# Editing a nanobody against a bacterial YCII-related domain protein

The target is a bacterial YCII-related domain-containing protein: MAAVSGHPPDITKEIRMRCMAIIKASPESEAGILPSERQLTAMGAFNQELLNAGVLLGGEGLHPSARGLRLQLDAHGSRVTSGPFAATGELIAGFWLLQVNTLDDAVAWLKRMPNPDNAPIEIELRPVFEAEDFGTAFTAEARALEDALRQQLAH

The starting nanobody, numbered sequentially along its chain: EVQLVESGGGVVQPGGSLRLSCAASGSFLSINGAAWYRQAPGKQRELVALITAAGETSSADSVKGRFTISRVNAKDTVYLQMNSLRPEDTALYYCYMFLKISGDYAQYWGQGTLVTVSS

Predicted structure:
């Protein structure tokens, strides 16, 4: 009988993924209404919790779409359209980039988000592409460039 | 300088109606959002209704179906139609506008107009 090496390799390892949590715009945010001091303070403390847990990779709030632009590129050139844009619930008011094990873990963290103003808030969670998700179209040279860029941005 | 002037407040019996007006004057390019807030004595100011730059409207649950915000851009004026008024609607009503001013943006508040609902 062939000898089995000592302990089997430890195949239990943490599966890590990145997730973008997209805060959808609201009628309030699109009307230019600012969050309260209480909301901003509570969100700052929550972001500190995410950071301390190693979950927060980045995040920002965004101005209303009235202050934004859309750039469309096609075979004939480009077009710039100024805001405001319709379909408020499809617009973005902010985001987090999170490091989690699963999408459900991200949901669990975001359920802890403070909402002292009791405003309706919708957050869309989307897994972020990693290099292995692109298959052979993502060449070794392209992967190496992307890895180098990400290393520079992280420092 | 920009000024917001509210009008249309007053005393009305329960079940009555009022229409509040908020006119913007001064140097600005466009109204990019507007809202009505109210504050009863000893209470926090609360959002009543809003209209976005795109023209979408929203109102608080406590007034939904009774109050309607609207905007007439040609007059630089925002309205609040208040129907089926109740004693708990008694408050000082404030106009809020989000205005574009020569490549910048700013929030403005009116001084308020009093609505009293009593017999």
């Amino acid at each position: 009988m062939a000898a089995v090496s000592g302990h089997p390799p430890d195949i239990t390892k943490e599966i890590r993924m990145r997730c973008m949590a997209i805060i959808k715009a609201s009628p309030e945010s699109e009307a230019g209404i600012l969050p309260s001091e209480r909301q901003l303070t509570a969100m700052g403390a929550f972001n500190q919790e995410l950071l301390n847990a190693g979950v927060l990779l980045g995040g920002e709030g965004l101005h209303p779409s009235a202050r934004g632009l859309r750039l469309q590129l096609d075979a004939h050139g480009s077009r710039v359209t100024s805001g405001p844009f319709a379909a408020t619930g499809e617009l973005i008011a902010g985001f987090w980039l999170l490091q989690v094990n699963t999408l459900d873990d991200a949901v669990a963290w975001l359920k802890r988000m403070p909402n002292p103003d009791n405003a309706p808030i919708e957050i869309e969670l989307r897994p972020v592409f990693e290099a292995e998700d692109f298959g052979t179209a993502f060449t070794a040279e392209a992967r190496a460039l992307e890895d180098a860029l990400r290393q520079q941005l992280a420092h | 300088e920009v000024q917001l002037v509210e009008s249309g407040g007053g005393v009305v019996q329960p079940g009555g109606s009022l229409r509040l007006s908020c006119a913007a004057s001064g140097s600005f390019l466009s109204i990019n959002g507007a809202a009505w807030y109210r504050q009863a004595p000893g209470k926090q100011r609360e959002l009543v209704a809003l209209i976005t730059a795109a023209g979408e409207t929203s109102s608080a649950d406590s007034v939904k179906g009774r109050f309607t915000i609207s905007r007439v851009n040609a007059k630089d004026t925002v309205y609040l139609q208040m129907n089926s008024l109740r004693p708990e609607d008694t408050a000082l009503y404030y106009c809020y506008m989000f205005l574009k001013i020569s490549g910048d943006y700013a929030q403005y508040w009116g001084q308020g107009t009093l609505v009293t609902v009593s017999s």

All structures and outcomes here are computed predictions, not laboratory measurements.

## T52->I/E56->L

Does T52->I/E56->L improve binding to the target?

Prediction: No, it is a regression.

In the starting design, our first baseline, the binder's CDR2 residue T52 rests against target P27 and E30. Nearby E56 hydrogen-bonds to target T88 and to the backbone of A87 and T88. Hydrophobic replacements cannot make such side-chain bonds, which may be why the mutant has no reliable placement, though either edit could be responsible.

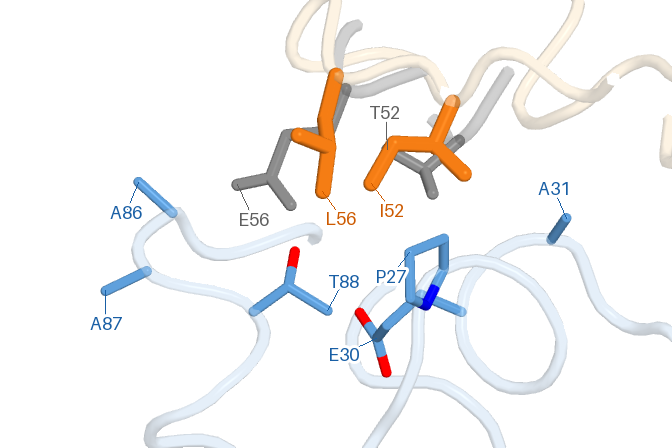
T52->I/E56->L near target P27, E30, A87 and T88, with old side chains gray, new ones orange and target residues blue. Throughout, dashed lines are the polar contacts of just the one model drawn; a bond that most other predictions lack is treated as absent in the text.

## Y96->N

Does Y96->N leave binding intact?

Prediction: No, it impairs binding.

The binder's Y96, in CDR3, lies against target I33 and hydrogen-bonds to the backbone of G32. With asparagine, no convincing complex emerges. This side chain can still form hydrogen bonds, but it probably lacks the reach and nonpolar surface to cover that loop.

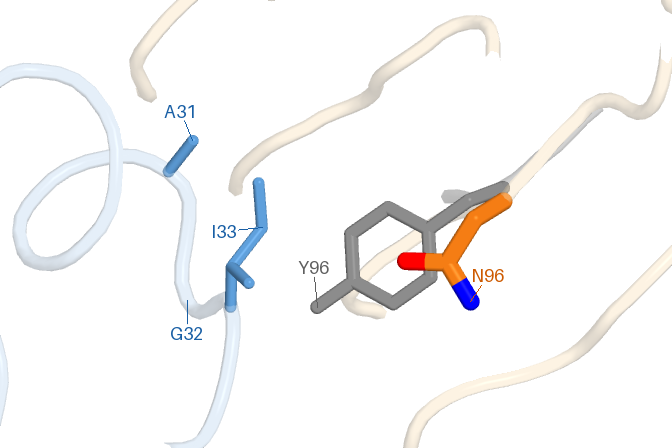
Y96->N beside target A31, G32 and I33.

## L50->W/A54->G

Is L50->W/A54->G better, worse or the same as the baseline?

Prediction: Worse.

In CDR2, the binder's L50 sits against target helix residues P27 and E28, while A54 grazes P84 and F85. Tryptophan may crowd the helix, and glycine may loosen the binder's loop. The mutant's position is too uncertain to separate these effects.

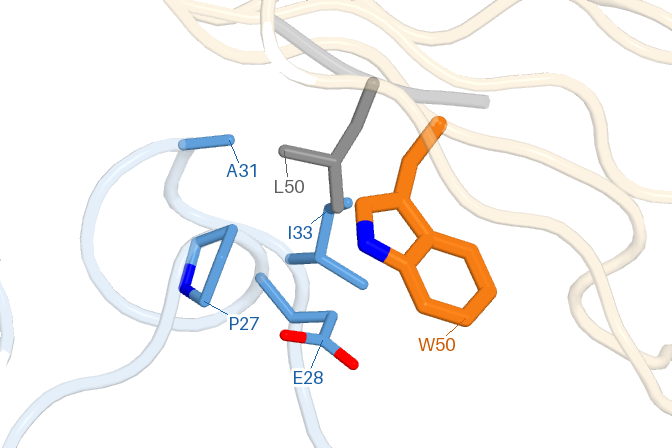
L50->W among target P27, E28, A31 and I33.

## A35->R/Y105->R

How does A35->R/Y105->R alter recognition of the target?

Prediction: Recognition worsens.

The binder's A35, in CDR1, only brushes target I33. Its CDR3 residue Y105 leans on target R67 and hydrogen-bonds to the backbone of A66. The mutant fails to dock convincingly, perhaps because one arginine brings bulk and charge to a hydrophobic neighbor while the other faces a like charge.

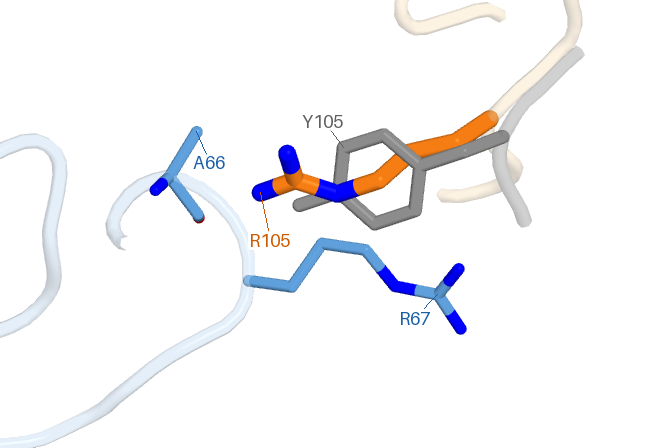
Y105->R near target A66 and R67, with the mutant laid onto the baseline's pose.

## L50->K/E56->Q

Would you expect L50->K/E56->Q to destabilise the complex?

Prediction: Yes, the complex is likely destabilised.

Lysine at binder position 50 could in principle pair with target E28, but it gives up leucine's branched, nonpolar contact with P27. Glutamine at binder position 56 removes the charge from the group bonding to target A87 and T88. Either change might explain why no dependable arrangement is found.

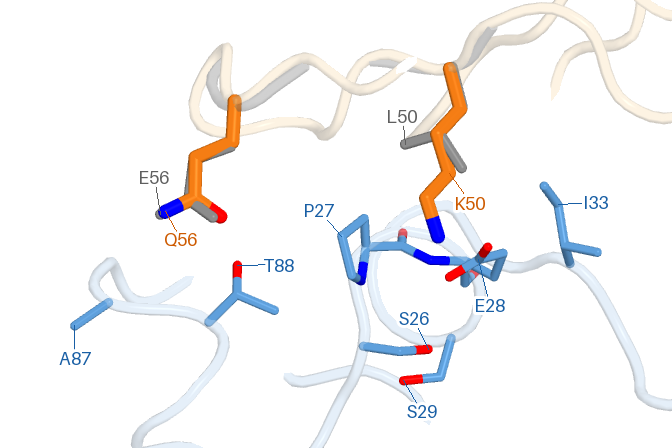
L50->K/E56->Q near target P27, E28, A87 and T88, with the mutant laid onto the baseline's pose.

## Y96->F/Y105->Q

Tighter or looser binding after Y96->F/Y105->Q?

Prediction: Looser.

The binder's position 96 keeps its ring but loses the hydroxyl that can bond to target G32. Position 105 loses the ring that lies against target R67. The mutant cannot be placed reliably, and this pair alone does not reveal which loss matters.

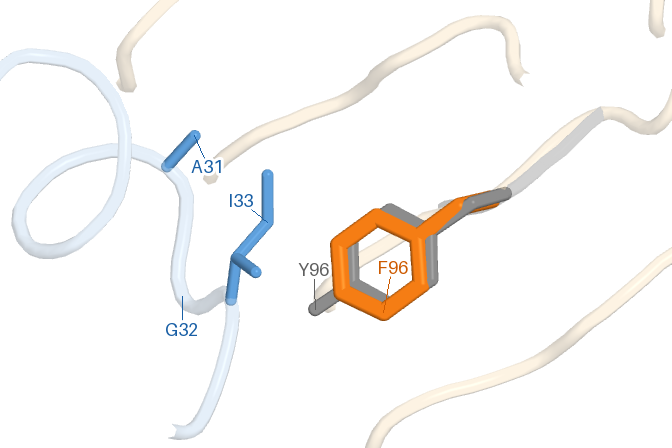
Y96->F beside target A31, G32 and I33.

## T57->R/Y96->F

Is T57->R/Y96->F an improvement in binding?

Prediction: Yes, an improvement.

The binder's F96 gives up the hydrogen bond but nestles against target G32 and I33. Position 57, in CDR2, makes no lasting target contact as either residue. Elsewhere, binder T52, A54 and Q107 gain contacts with target A31, P84 and L34 respectively. Binder N32 loses target A66, and E56 loses its bond to the T88 backbone.

Neither edit can take sole credit, but the hydroxyl at 96 is dispensable here, which casts suspicion on Y105->Q in the previous mutant. Both edits enter the baseline.

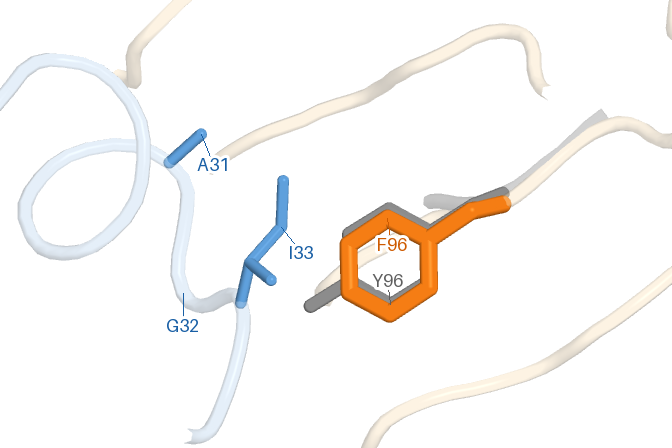
Y96->F against target A31, G32 and I33.

## I51->F/F96->N

Does binding survive I51->F/F96->N?

Prediction: No, it is severely impaired.

The binder's I51, in CDR2, only skims target A31, while F96 covers G32 and I33. The mutant finds no clear docking position. A bulkier residue at 51 may contribute, but asparagine at 96 has already fared poorly alone, suggesting that this target loop favors a ring.

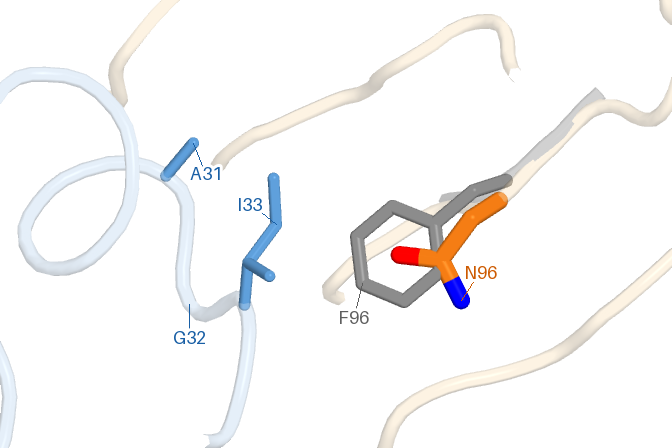
F96->N beside target A31, G32 and I33.

## Q107->R

Is Q107->R better, worse or the same for binding?

Prediction: Better.

In the baseline, the binder's CDR3 residue Q107 hydrogen-bonds to the backbone of target G32 and touches L34. Arginine keeps both interactions, and binder N32 regains target A66. Its long, charged side chain may suit a backbone carbonyl better, though the largely unchanged contacts do not establish why it helps. R107 joins the baseline.

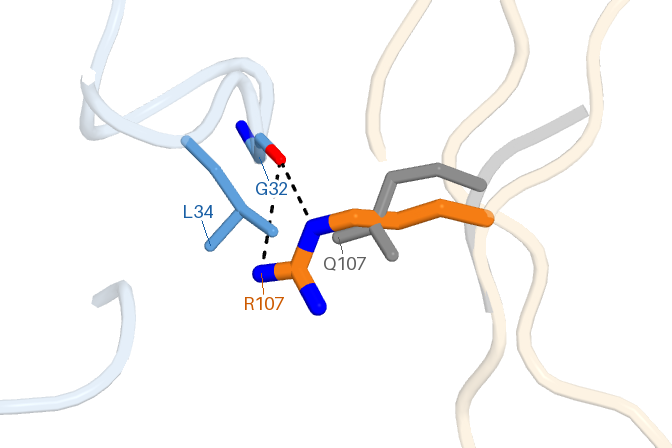
Q107->R next to target G32 and L34.

## F98->Q/R107->Q

What does F98->Q/R107->Q do to recognition?

Prediction: Recognition worsens sharply.

The binder's F98, in CDR3, spans target A31, G32, P64 and R67, whereas glutamine reaches only G32. Back at glutamine, binder position 107 still touches target L34 but loses the G32 hydrogen bond. Binder N32 also leaves target A66. Both edits plausibly cost something, since one shrinks a broad contact and the other reverses a gain.

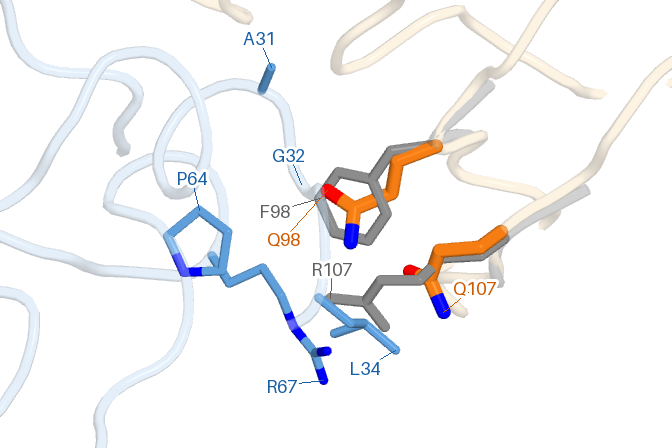
F98->Q/R107->Q among target A31, G32, L34, P64 and R67.

## A106->G

Would you expect A106->G to destabilise the complex?

Prediction: No, stability likely stays about the same.

Although it lies between interface residues in CDR3, the binder's position 106 makes no consistent target contact as alanine or glycine. Its methyl group seems to matter little. The baseline keeps A106.

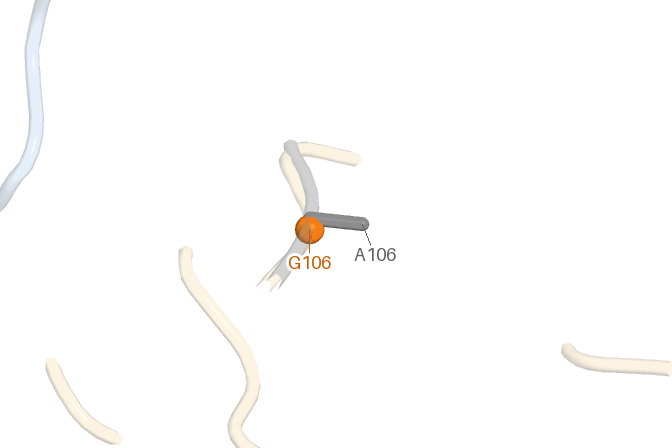
A106->G, with no target residue close enough to be drawn.

## T52->M

Does T52->M tighten or loosen binding?

Prediction: It loosens it considerably.

The binder's T52 fits against target P27, E30 and A31. With methionine, the nanobody docks differently, and this position touches target A31 and P64 instead. Together with the earlier isoleucine mutant, this suggests a snug site suited to a small, partly polar side chain.

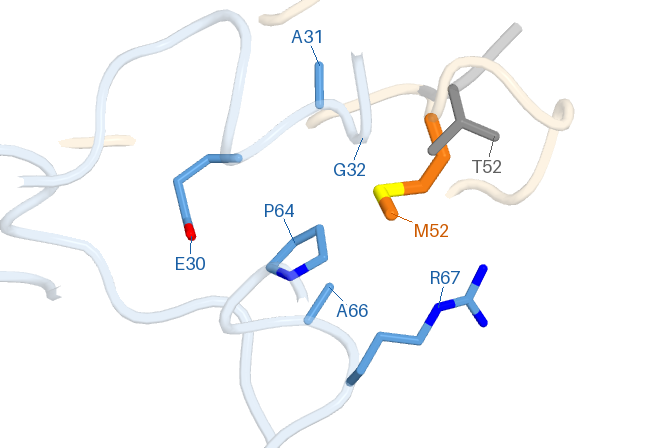
T52->M near target E30, A31 and P64, with the old binder laid onto the new pose.

## G33->R

Does G33->R represent an improvement in binding?

Prediction: No, it is a large regression.

The binder's G33, in CDR1, makes only glancing contact with target A31, yet arginine here leaves no credible complex. Glycine probably lets the target helix approach closely, or permits a backbone shape the binder needs. A light contact need not mean spare room.

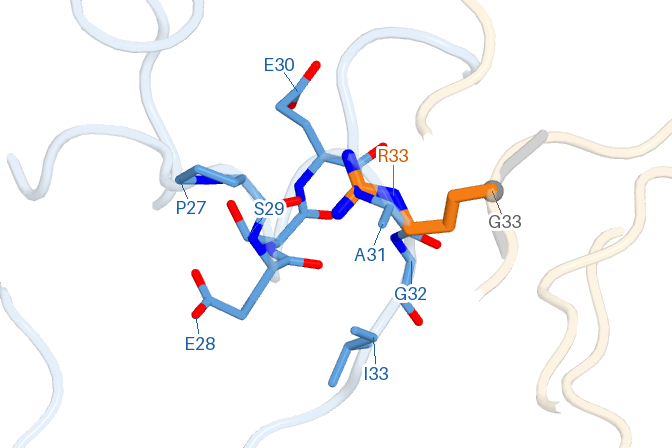
G33->R near target P27 through I33, with the mutant laid onto the baseline's pose.

## R57->I/F98->Q

Is binding left intact by R57->I/F98->Q?

Prediction: No, it is impaired.

Binder position 57 still has no steady partner on the target. Q98 again keeps only target G32, giving up A31, P64 and R67. Binder N32 loses its contact with target A66, and Y105 loses its bond to that residue's backbone. The missing ring is the likelier cause, though an indirect effect from position 57 remains possible.

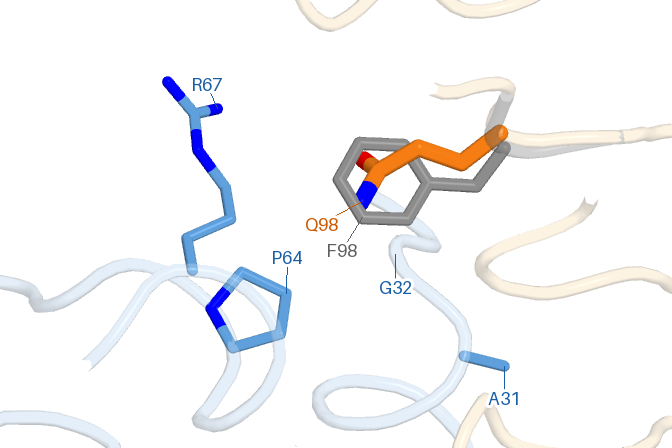
F98->Q among target A31, G32, P64 and R67.

## F98->L/Y105->R

How does F98->L/Y105->R compare with the baseline?

Prediction: Much worse.

Both binder rings that touch target R67 disappear, and the mutant has no trustworthy placement. Leucine is hydrophobic but lacks the flat face that F98 spreads across target A31, G32 and P64. Arginine at 105 may again be repelled by target R67. The two effects cannot be separated.

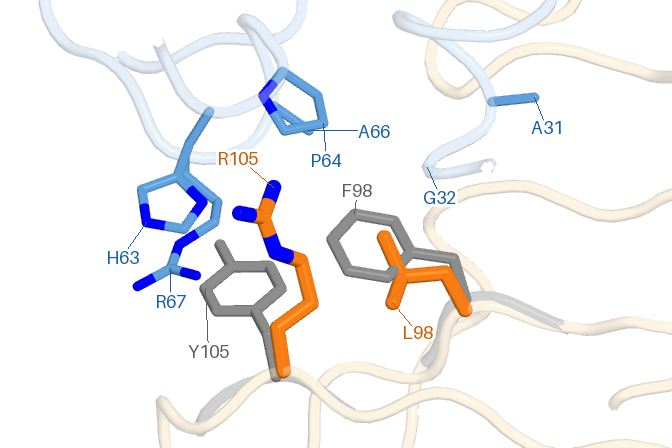
F98->L/Y105->R near target G32, P64, A66 and R67, with the mutant laid onto the baseline's pose.

## A54->G

How does A54->G change the way the binder recognises the target?

Prediction: Recognition becomes much worse.

The binder's A54 presses against target P84, which glycine hardly reaches. Binder N32 also loses target A66. Removing one methyl group probably costs both a nonpolar contact and some CDR2 rigidity. The same substitution made little difference at binder position 106, where the methyl had no target partner.

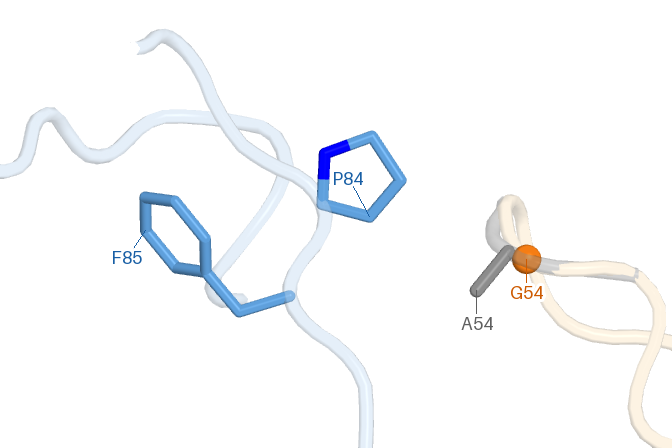
A54->G beside target P84 and F85.

## F98->Y/G103->S

Would you expect F98->Y/G103->S to destabilise the complex?

Prediction: No, the complex is likely stabilised.

The binder's Y98 keeps a ring against target G32 and P64 and now hydrogen-bonds to R67, although the A31 contact goes. Binder Y105 loses its bond to the target A66 backbone. Position 103, also in CDR3, has no persistent target contact before or after. The new hydrogen bond is an appealing explanation, but serine could also help by shaping the loop. Both edits are carried forward.

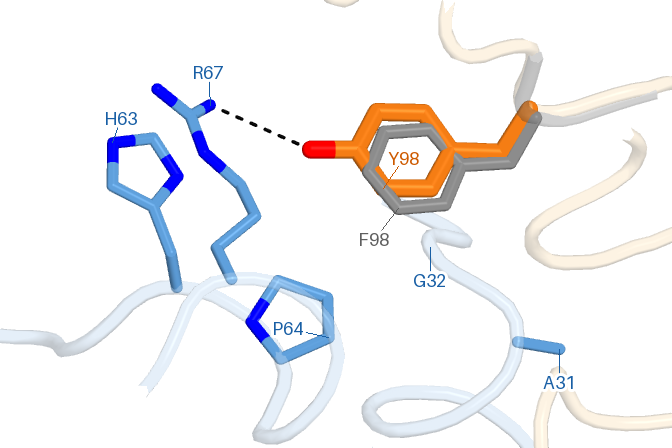
F98->Y among target A31, G32, H63, P64 and R67.

## L50->I

Tighter or looser binding after L50->I?

Prediction: Neither, really.

Leucine and isoleucine at binder position 50 both touch target P27, E28 and I33. Binder E56 regains its bond to the target T88 backbone, while T52 loses target A31. A similarly sized hydrophobic residue appears to do the same job, and the baseline keeps L50.

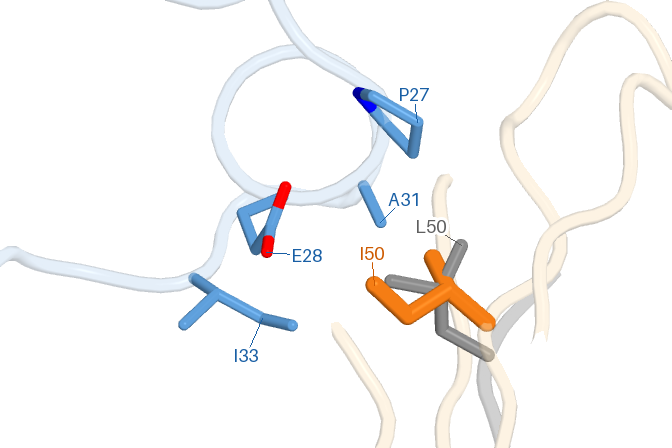
L50->I among target P27, E28, A31 and I33.

## The final design

The best design carries T57->R/Y96->F/F98->Y/G103->S/Q107->R. It is predicted to bind far better than the starting nanobody, with a confidently modelled interface.

Its sequence: EVQLVESGGGVVQPGGSLRLSCAASGSFLSINGAAWYRQAPGKQRELVALITAAGERSSADSVKGRFTISRVNAKDTVYLQMNSLRPEDTALYYCFMYLKISSDYARYWGQGTLVTVSS

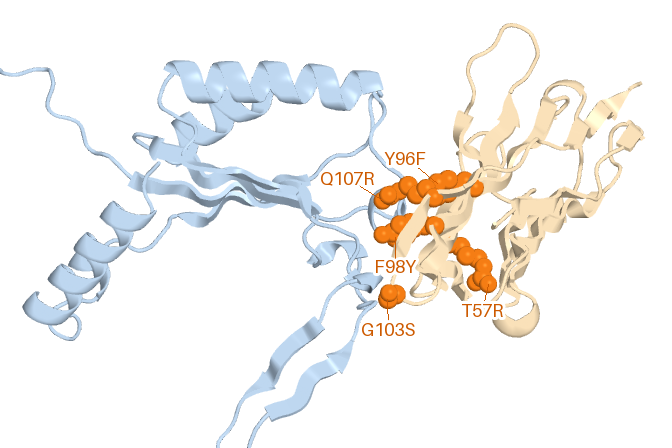
The final complex, with the target pale blue, the binder pale orange and side chains that differ from the start shown as orange spheres.

## What this target wants from a binder

The predictions favor a close fit along the target's helix and loop from P27 to L34. Binder L47 and S58 touch E28 and P27 respectively. Alongside them, the binder does best with a medium-sized hydrophobic residue at 50, a small threonine at 52 and glycine at 33. Against the target's loop, the favored binder residues are an aromatic ring at 96, over G32 and I33, and arginine at 107, bonding to the G32 backbone and touching L34.

Around target P64 and R67, the predictions favor rings at binder positions 98 and 105, with Y98 supplying a hydrogen bond to R67. At target P84, binder A53 and A54 provide small nonpolar contacts, and E56 bonds to nearby T88. The evidence for E56, Y98 and Y105 comes from paired edits, as does that for R57 and S103, which have no steady target contact.

On the binder, the predictions argue against arginine at 33, methionine at 52, glycine at 54 and asparagine at 96. More tentatively, they disfavor bulk or charge at 50, replacing E56, and giving up either ring beside target R67.